A binder for this site has to satisfy two kinds of chemistry at once. The surface offers greasy and aromatic side chains that reward close packing, but they are interspersed with amides, hydroxyls and charges of both signs, so a purely oily face would leave polar groups unanswered and a misplaced charge could meet its own kind. The target is a bacterial AAA family ATPase, or possibly one domain of it; proteins of this family use ATP to drive mechanical work. The binder is a 65-residue minibinder with three helices. Nothing here was measured in a laboratory: the structures are computed models, and each effect was judged from how a structure prediction model rated the interface.

Target sequence: MQALDVRWKSYPIVTITGPRQSGKTTLARAHFPDLPYQTLENPDTRAFAQEDPKGFLNQHPEGAILDEIQNTPELLSYLQGIVDEDNRPGQYVLTGSHNFNLLQTVSQSLSGRTSLLTLLPLSLSETSQAAARTIDEHIHTGFYPRLHQANAPEPYVYYADYFQTYVQRDIRSQANIRDNAQFERFIRLCAGRVGQLLNITSLANDVGISRITAENWLTFLETSYLCYRLQPYHANLGKRLTKSPKLYFYDVGLASYLIGIKTADQIATHPLRGELFENLIISDFHKQFHNAGDVPQLYFYRDLQGTEIDCVFPSANSTHLIEIKSGQTISSDQYKALFKVPPLAQHAENKRYLVHTGEQTQHRSELTILNLQDASTLYS

Starting binder sequence: MPFDFFREILRIYRAHGSFDYQLFLVIFLRYFQKSKEKGISEEEQERFFEFFEEFKFIFFRLNLR

In silico complex, binder last:
């Protein structure tokens, strides 16, 4: 991974964050096979690190991979001391999945000494080429690495176990949610509103919680890499417009599970199929940004005339406008909105794309129609 | 309280040279949780989230430049 190499050459520490089971440990070990490896999930290792941090770190004076570092946050102060004394790049790789505590501690103890990299579940381009999946199979399976390995469990079983473990573990770690069943109901109702403008008051009422509680819980879901808010594009607007974001899940397979989809066959007639396809594509753009080592700059467009574009992101010389349609048949109605959007940036032209489920990519003079494969590399 | 949040965001921006939205959310949640533990009123909680929404608007504009 080139983003990892670039950061390794410039920083003494690289920190890999991301959701549970995104493949952080596998990436770190595959990329740095010669670095010693220690996991702080091991109770004996953790006890050593807690009781004698200097002794623990001195085992590997040339550096190491320290996996699940959030389990022993006190090591970070000692790491600061080591890299301040020996100011060379490429010493430690840290991984962690408890982003709330990890990022807070890293920002305090290792500011300026670590580069931060986020690893999300697999991108479309990272999935196995041997697996010929339909769109509905992609939506159902999602992109967690375990589901793309030999002898993968059924997605429904995998996500049931993932949800129980991740929600249960994170709730206890965050310490403030007393009604676990109500929180589970909240998350499932979020999935039922995928791809829709977020009305937090309506969501709160449906769960039976205050608006403030709903906002807090949603922010927690965002920091846990379960879902995100796609913000509207507001450049050069002097007046307040609606600020309502759209709600999406980082992994479409988890969203499918949460709305009760048990098999890929159920997706073909599901009322939310279009929104789930949008979620698959937009979340893949998130992964493309993160895999390049960049901060995602993803938006949707909506103006006062009612023109709406599903996804917008800037690049150095252009602004990409992307319509996402789950049908295979191309019609002008699917993309005519792209031509109603004025230039969005002063020194960049609009580039227009339609992502569809058909096999053809077409490079027209004023529009590019992308199949799934070509959409999967649009940022890179 | 909002001032301390602002100061922490600026410190991190200076250290990393970019404005990471995920890091912003984590710091916000931490400050909100600390304030709640000290027993802030529902009115104060509302003002905290109103400030947060205004800051998100500013963040959105900064990322488009």
């Amino acid at each position: 991974m080139q983003a990892l190499d670039v950061r390794w050459k410039s920083y003494p520490i690289v920190t890999i964050t991301g959701p549970r089971q995104s493949g952080k440990t596998t990436l770190a070990r595959a990329h740095f096979p010669d670095l010693p490896y220690q996991t702080l999930e091991n109770p004996d290792t953790r006890a050593f690190a807690q009781e004698d941090p200097k002794g623990f770190l001195n085992q590997h004076p040339e550096g190491a991979i320290l996996d699940e570092i959030q389990n022993t946050p006190e090591l970070l102060s000692y790491l600061q001391g080591i890299v301040d004394e020996d100011n060379r790049p490429g010493q430690y790789v840290l991984t962690g999945s408890h982003n709330f505590n990890l990022l807070q501690t890293v920002s305090q103890s290792l500011s300026g000494r670590t580069s931060l990299l986020t690893l999300l579940p697999l991108s479309l381009s990272e999935t196995s080429q041997a697996a010929a999946r339909t769109i509905d199979e992609h939506i159902h399976t999602g992109f967690y690495p375990r589901l793309h390995q030999a002898n993968a469990p059924e997605p429904y079983v995998y996500y049931a176990d993932y949800f129980q473990t991740y929600v249960q573990r994170d709730i206890r770690s965050q310490a403030n949610i007393r009604d676990n069943a109500q929180f589970e109901r909240f998350i499932r109702l979020c999935a039922g509103r995928v791809g829709q403008l977020l009305n937090i008051t309506s969501l709160a009422n449906d769960v039976g919680i205050s608006r403030i509680t709903a906002e807090n819980w949603l922010t927690f879901l965002e920091t846990s890499y379960l879902c995100y808010r796609l913000q509207p594009y507001h450049a050069n607007l002097g007046k307040r417009l609606t600020k309502s974001p759209k709600l999406y899940f980082y992994d479409v397979g988890l969203a499918s599970y949460l709305i009760g989809i048990k098999t890929a066959d159920q997706i073909a007639t599901h009322p939310l199929r279009g929104e789930l396809f949008e979620n698959l594509i937009i979340s893949d753009f998130h992964k493309q940004f993160h895999n390049a080592g960049d901060v995602p700059q993803l938006y949707f467009y909506r103006d006062l005339q009612g023109t709406e574009i599903d996804c917008v992101f800037p690049s150095a010389n252009s602004t990409h406008l992307i319509e996402i349609k789950s049908g295979q048949t191309i019609s002008s109605d699917q993309y005519k909105a792209l031509f109603k959007v004025p230039p969005l940036a002063q020194h960049a032209e609009n580039k227009r794309y339609l992502v569809h489920t058909g096999e053809q990519t077409q490079h027209r003079s004023e529009l590019t129609i992308l199949n799934l494969q070509d959409a999967s590399t649009l940022y890179s | 309280m909002p001032f301390d949040f602002f100061r922490e965001i600026l410190r991190i921006y200076r250290a990393h040279g970019s404005f990471d939205y995920q890091l912003f959310l984590v710091i916000f949640l931490r400050y909100f949780q600390k304030s709640k533990e000290k027993g802030i009123s529902e009115e104060e909680q509302e003002r905290f989230f109103e400030f947060f929404e205004e800051f998100k608007f500013i963040f959105f504009r900064l990322n488009l430049r």

In the starting model, the binder's second helix lay along a greasy patch of the target. Its Val26 and Leu29 packed on the target's Phe100, and Val26 also reached the target's Leu103. The binder's third helix crossed a more mixed region, where Phe49 packed on the target's Ile212, Glu215 and Asn216, and Phe60 on its Gln231, His234 and Tyr299. Two like-charge approaches stood out: binder Glu53 near target Glu215, and binder Lys56 near target Arg229. Each trial below was compared with the baseline, meaning the best design up to that point.

## Trial 1: arginine 7 to glutamine

This edit, in the binder's first helix, replaced a long, charged side chain with a shorter, neutral one. It was predicted to be harmless, leaving affinity about the same, and the baseline stayed as it was. Arg7 had no steady contact with the target, and neither did Gln7. The likely reason is simply that the side chain lay outside the interface, where its charge mattered little.

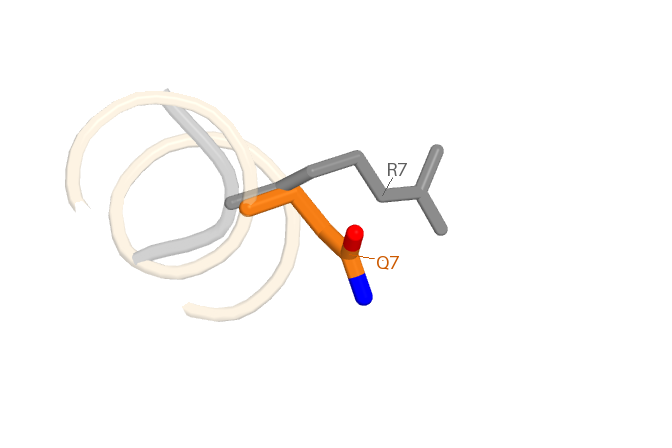
Arginine 7 to glutamine, with the old side chain in gray and the new one in orange; no target residue (blue) is close enough to be drawn. Dashes in these pictures mark polar contacts in a single prediction; only those that persist from model to model count as bonds in the text.

## Trial 2: histidine 16 to lysine and phenylalanine 52 to lysine

One edit fell in the first helix and the other in the third. Together they increased predicted affinity, and both were carried into the new baseline. His16 had only grazed the target's Thr114, and Lys16 made no steady contact. Phe52 had touched nothing steadily, whereas Lys52 formed a salt bridge with the target's Glu215, although it also sat near the like-charged Arg229. Nearby, the binder's Lys56 now packed on the target's Gln231 and was no longer close to Arg229. The new salt bridge is a plausible source of the gain, but the edits were made together, so neither can be given the credit.

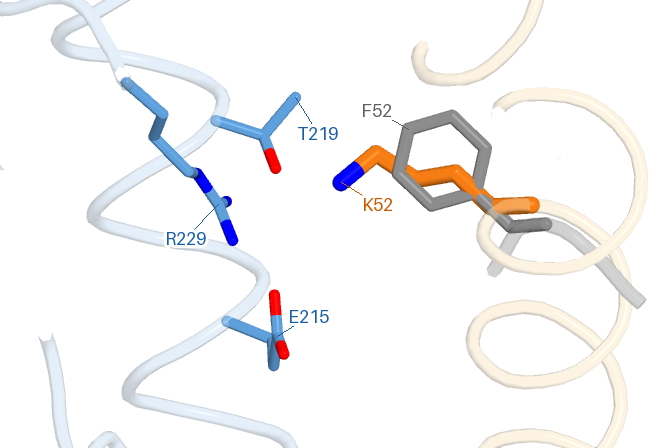
Phenylalanine 52 to lysine, near the target's Glu215, Thr219 and Arg229.

## Trial 3: lysine 52 to methionine and glutamate 53 to leucine

Both edits put greasy side chains in place of charged ones on the third helix. The pair was predicted to be severely harmful, and the baseline was kept. Before the change, Lys52 held its salt bridge with the target's Glu215, while Glu53 sat near that same residue with a matching negative charge. Afterward the model could not place the binder with confidence, so no new contacts can be read. Loss of the salt bridge may have contributed, but the trial does not separate the two edits.

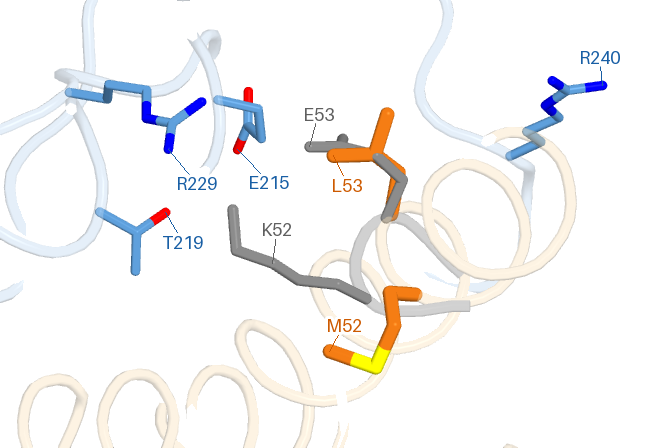
Lysine 52 to methionine and glutamate 53 to leucine, near the target's Glu215, Thr219, Arg229 and Arg240.

## Trial 4: leucine 25 to glutamine

Here a greasy side chain in the second helix gave way to a polar one of similar size. Predicted affinity was about unchanged, so the edit was not carried forward. Leu25 had packed on the target's Thr219 and Glu222, and Gln25 packed on the same two. Elsewhere, binder Glu8 and Gln22 gained hydrogen bonds to the target's Gln108 and Tyr250, while binder Leu29 lost its packing on Phe100. With polar neighbors on the target, this position probably tolerates either kind of side chain.

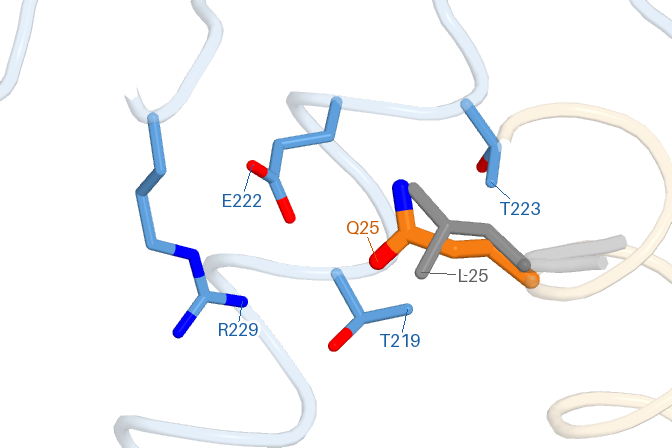
Leucine 25 to glutamine, near the target's Thr219, Glu222, Thr223 and Arg229.

## Trial 5: arginine 30 to serine

This edit exchanged a long, charged side chain in the second helix for a small, polar one. Predicted affinity increased, and Ser30 joined the baseline. Arg30 had packed on the target's Gln104. Ser30 kept that contact, added a hydrogen bond to the same residue, and also packed on the target's Phe100. A small hydroxyl side chain may suit this close spot, beside an aromatic ring and an amide, better than a bulky charge.

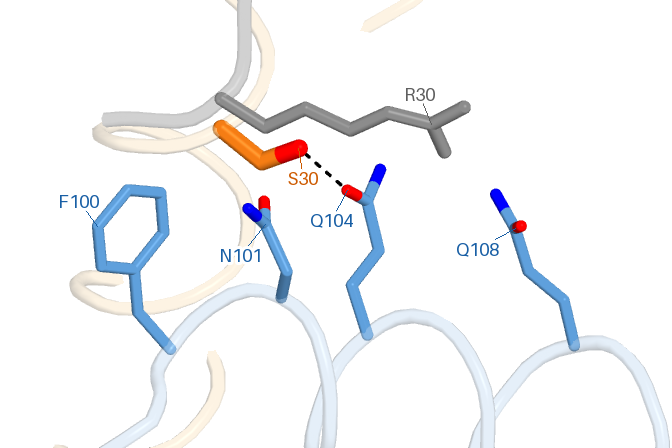
Arginine 30 to serine, near the target's Phe100, Asn101, Gln104 and Gln108.

## Trial 6: lysine 56 to leucine

On the third helix, a charged side chain became a greasy one. The edit was predicted to be harmful, and the baseline did not change. Lys56 had both packed on the target's Gln231 and hydrogen-bonded to it; Leu56 made no steady contact. Farther along the binder, Phe57 lost its packing on the target's His234 and Leu64 its packing on Tyr233, though Tyr21 gained a hydrogen bond to Glu222. Leucine cannot form a side-chain hydrogen bond, which probably explains part of the loss.

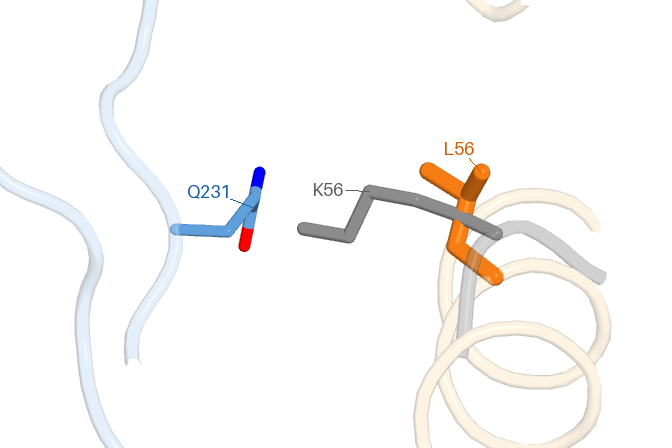
Lysine 56 to leucine, near the target's Gln231.

## Trial 7: glutamine 33 to leucine

This second-helix edit removed an amide and put a greasy side chain in its place. Predicted affinity decreased, and Gln33 was retained. The local contacts do not explain why: both Gln33 and Leu33 packed on the target's Phe100 and Phe220. The recorded losses were on the binder's third helix, where Lys56, Phe57 and Leu64 gave up their packing on the target's Gln231, His234 and Tyr233.

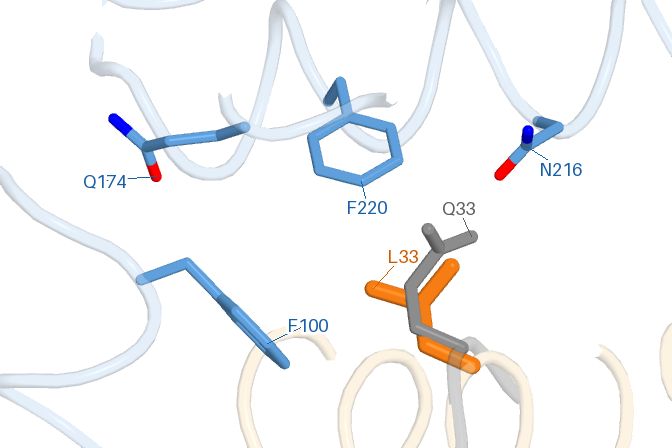
Glutamine 33 to leucine, near the target's Phe100, Gln174, Asn216 and Phe220.

## Trial 8: phenylalanine 60 to alanine

Near the end of the third helix, a large aromatic side chain was cut back to a methyl group. The result was predicted to be harmful, so the baseline kept Phe60. That ring had packed on the target's Gln231 and Tyr299, while Ala60 touched Leu237 instead. Binder Leu64 also moved its packing from Tyr233 to Leu237. The simplest inference is that alanine was too small to replace the ring's contacts.

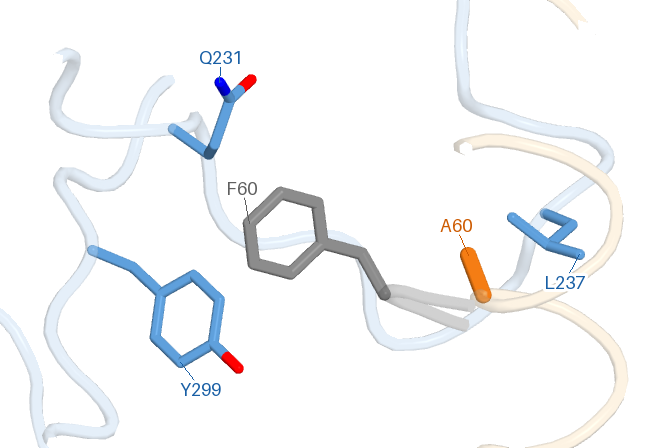
Phenylalanine 60 to alanine, near the target's Gln231, Leu237 and Tyr299.

## Trial 9: glutamate 53 to phenylalanine and arginine 65 to valine

The first edit lay in the third helix, the second at the binder's last residue. Predicted affinity fell sharply, and neither was kept. Glu53 had sat near the target's like-charged Glu215, and Arg65 had made no steady contact. As in trial 3, the model lost a confident placement, leaving no contacts to interpret. Relief of the like-charge approach evidently did not rescue the design, but the cause remains unresolved because the edits came together.

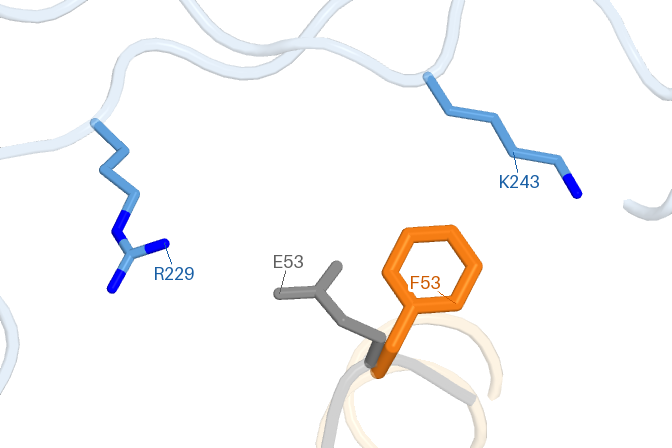
Glutamate 53 to phenylalanine, near the target's Arg229 and Lys243.

## Trial 10: serine 18 to lysine

This edit placed a long, positive side chain in the loop between the first two helices. It was predicted to be helpful, and Lys18 entered the baseline. Its own contacts do not explain the gain, since Ser18 and Lys18 alike only brushed the target's Val295 and Gln297. The differences appeared elsewhere: binder Gln22, Ser30 and Gln33 gained hydrogen bonds to the target's Tyr250, Asn101 and Asn216, while Val26 lost its packing on Gln104.

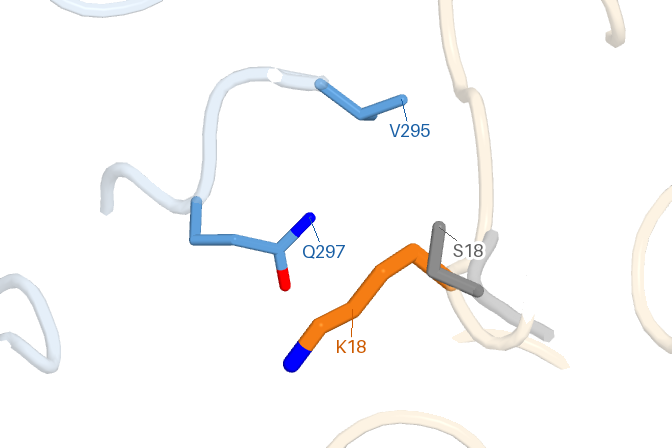
Serine 18 to lysine, near the target's Val295 and Gln297.

## Trial 11: phenylalanine 57 to glutamate

An aromatic side chain on the third helix was replaced by a negative one. Predicted affinity stayed about level, and the baseline was unchanged. Phe57 had packed on the target's His234; Glu57 instead formed a salt bridge with Arg240. Meanwhile, binder Arg11 lost its hydrogen bond to the backbone of the target's Ser107. The new charge pairing may have roughly offset the lost contacts.

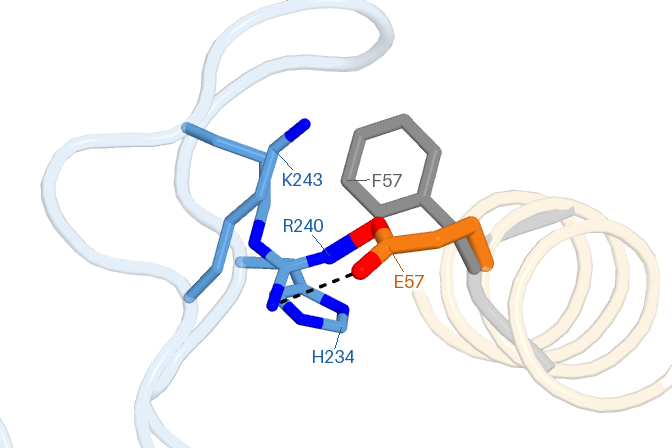
Phenylalanine 57 to glutamate, near the target's His234, Arg240 and Lys243.

## Trial 12: lysine 56 to leucine

The edit from trial 6 was repeated, now on a baseline that also carried Lys18. This time it was predicted to be severely harmful, and Lys56 stayed. Once more, the hydrogen bond to the target's Gln231 and the packing on it disappeared, with no steady contact in their place. Binder Glu8, Arg11 and Gln22 also lost hydrogen bonds to Gln104, the Ser107 backbone and Tyr250. The loss of lysine's polar contact again offers a likely partial reason.

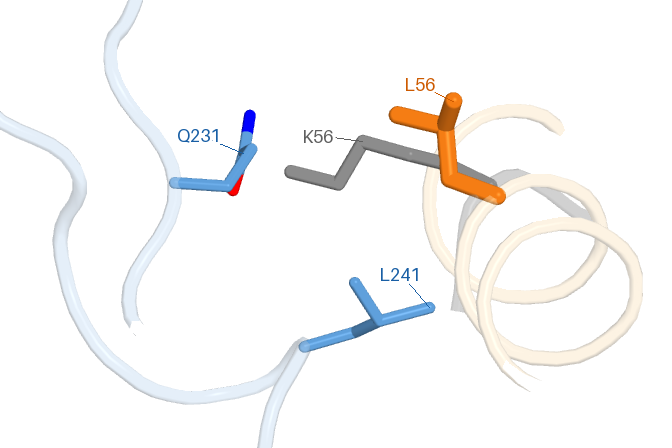
Lysine 56 to leucine on the later baseline, near the target's Gln231 and Leu241.

## Trial 13: arginine 7 to glutamate

Here the charge at position 7 was reversed. The edit was predicted to be harmless, with affinity about the same, and it was not carried forward. Neither Arg7 nor Glu7 made steady contact with the target, although nearby Glu8 lost its packing on Gln108. As with glutamine, the likely reason is that this side chain lay outside the interface.

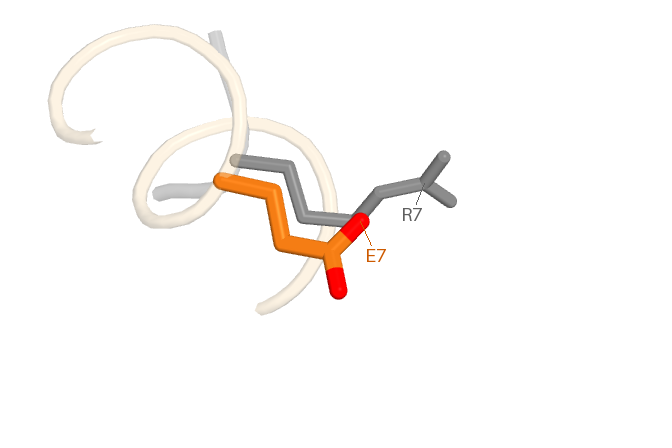
Arginine 7 to glutamate; no target residue is close enough to be drawn.

## The final design

The best design was the baseline set in trial 10. It differed from the start by histidine 16 to lysine, serine 18 to lysine, arginine 30 to serine and phenylalanine 52 to lysine, and its predicted affinity was far higher.

Final binder sequence: MPFDFFREILRIYRAKGKFDYQLFLVIFLSYFQKSKEKGISEEEQERFFEFKEEFKFIFFRLNLR

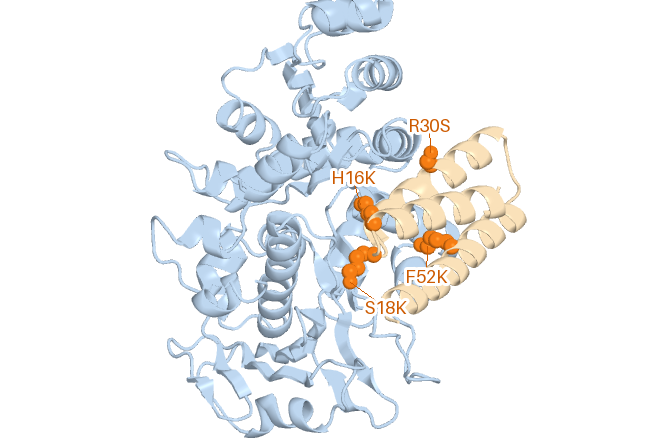
The whole final complex, with the target in pale blue, the binder in pale orange and the side chains that differ from the start as orange spheres.

## What this target wants from a binder

The predictions favor a binder that matches the site's mixed character. On the second helix, Val26 and Leu29 supply greasy packing around the target's Phe100, though neither was tested by an edit. Beside them, position 30 favored small, polar serine over arginine, and position 33 favored glutamine over leucine. Position 25 accepted either leucine or glutamine.

On the third helix, the predictions favor a large aromatic at position 60 and lysine at position 56, where leucine failed twice. Lysine at 52 is promising because it can pair with the target's Glu215, but its edits always came with others. Glutamate 53 is best left alone: both pairs of edits that replaced it with a greasy residue were predicted to be severely harmful, though neither isolates its role. Position 57 tolerated either an aromatic or a negative charge.

Lysine at 18 was favored for reasons its contacts do not show, while position 7 seemed indifferent to charge. Above all, the predictions warn against trading polar or charged side chains for greasy ones on the third helix, and against trimming the aromatic ring at position 60.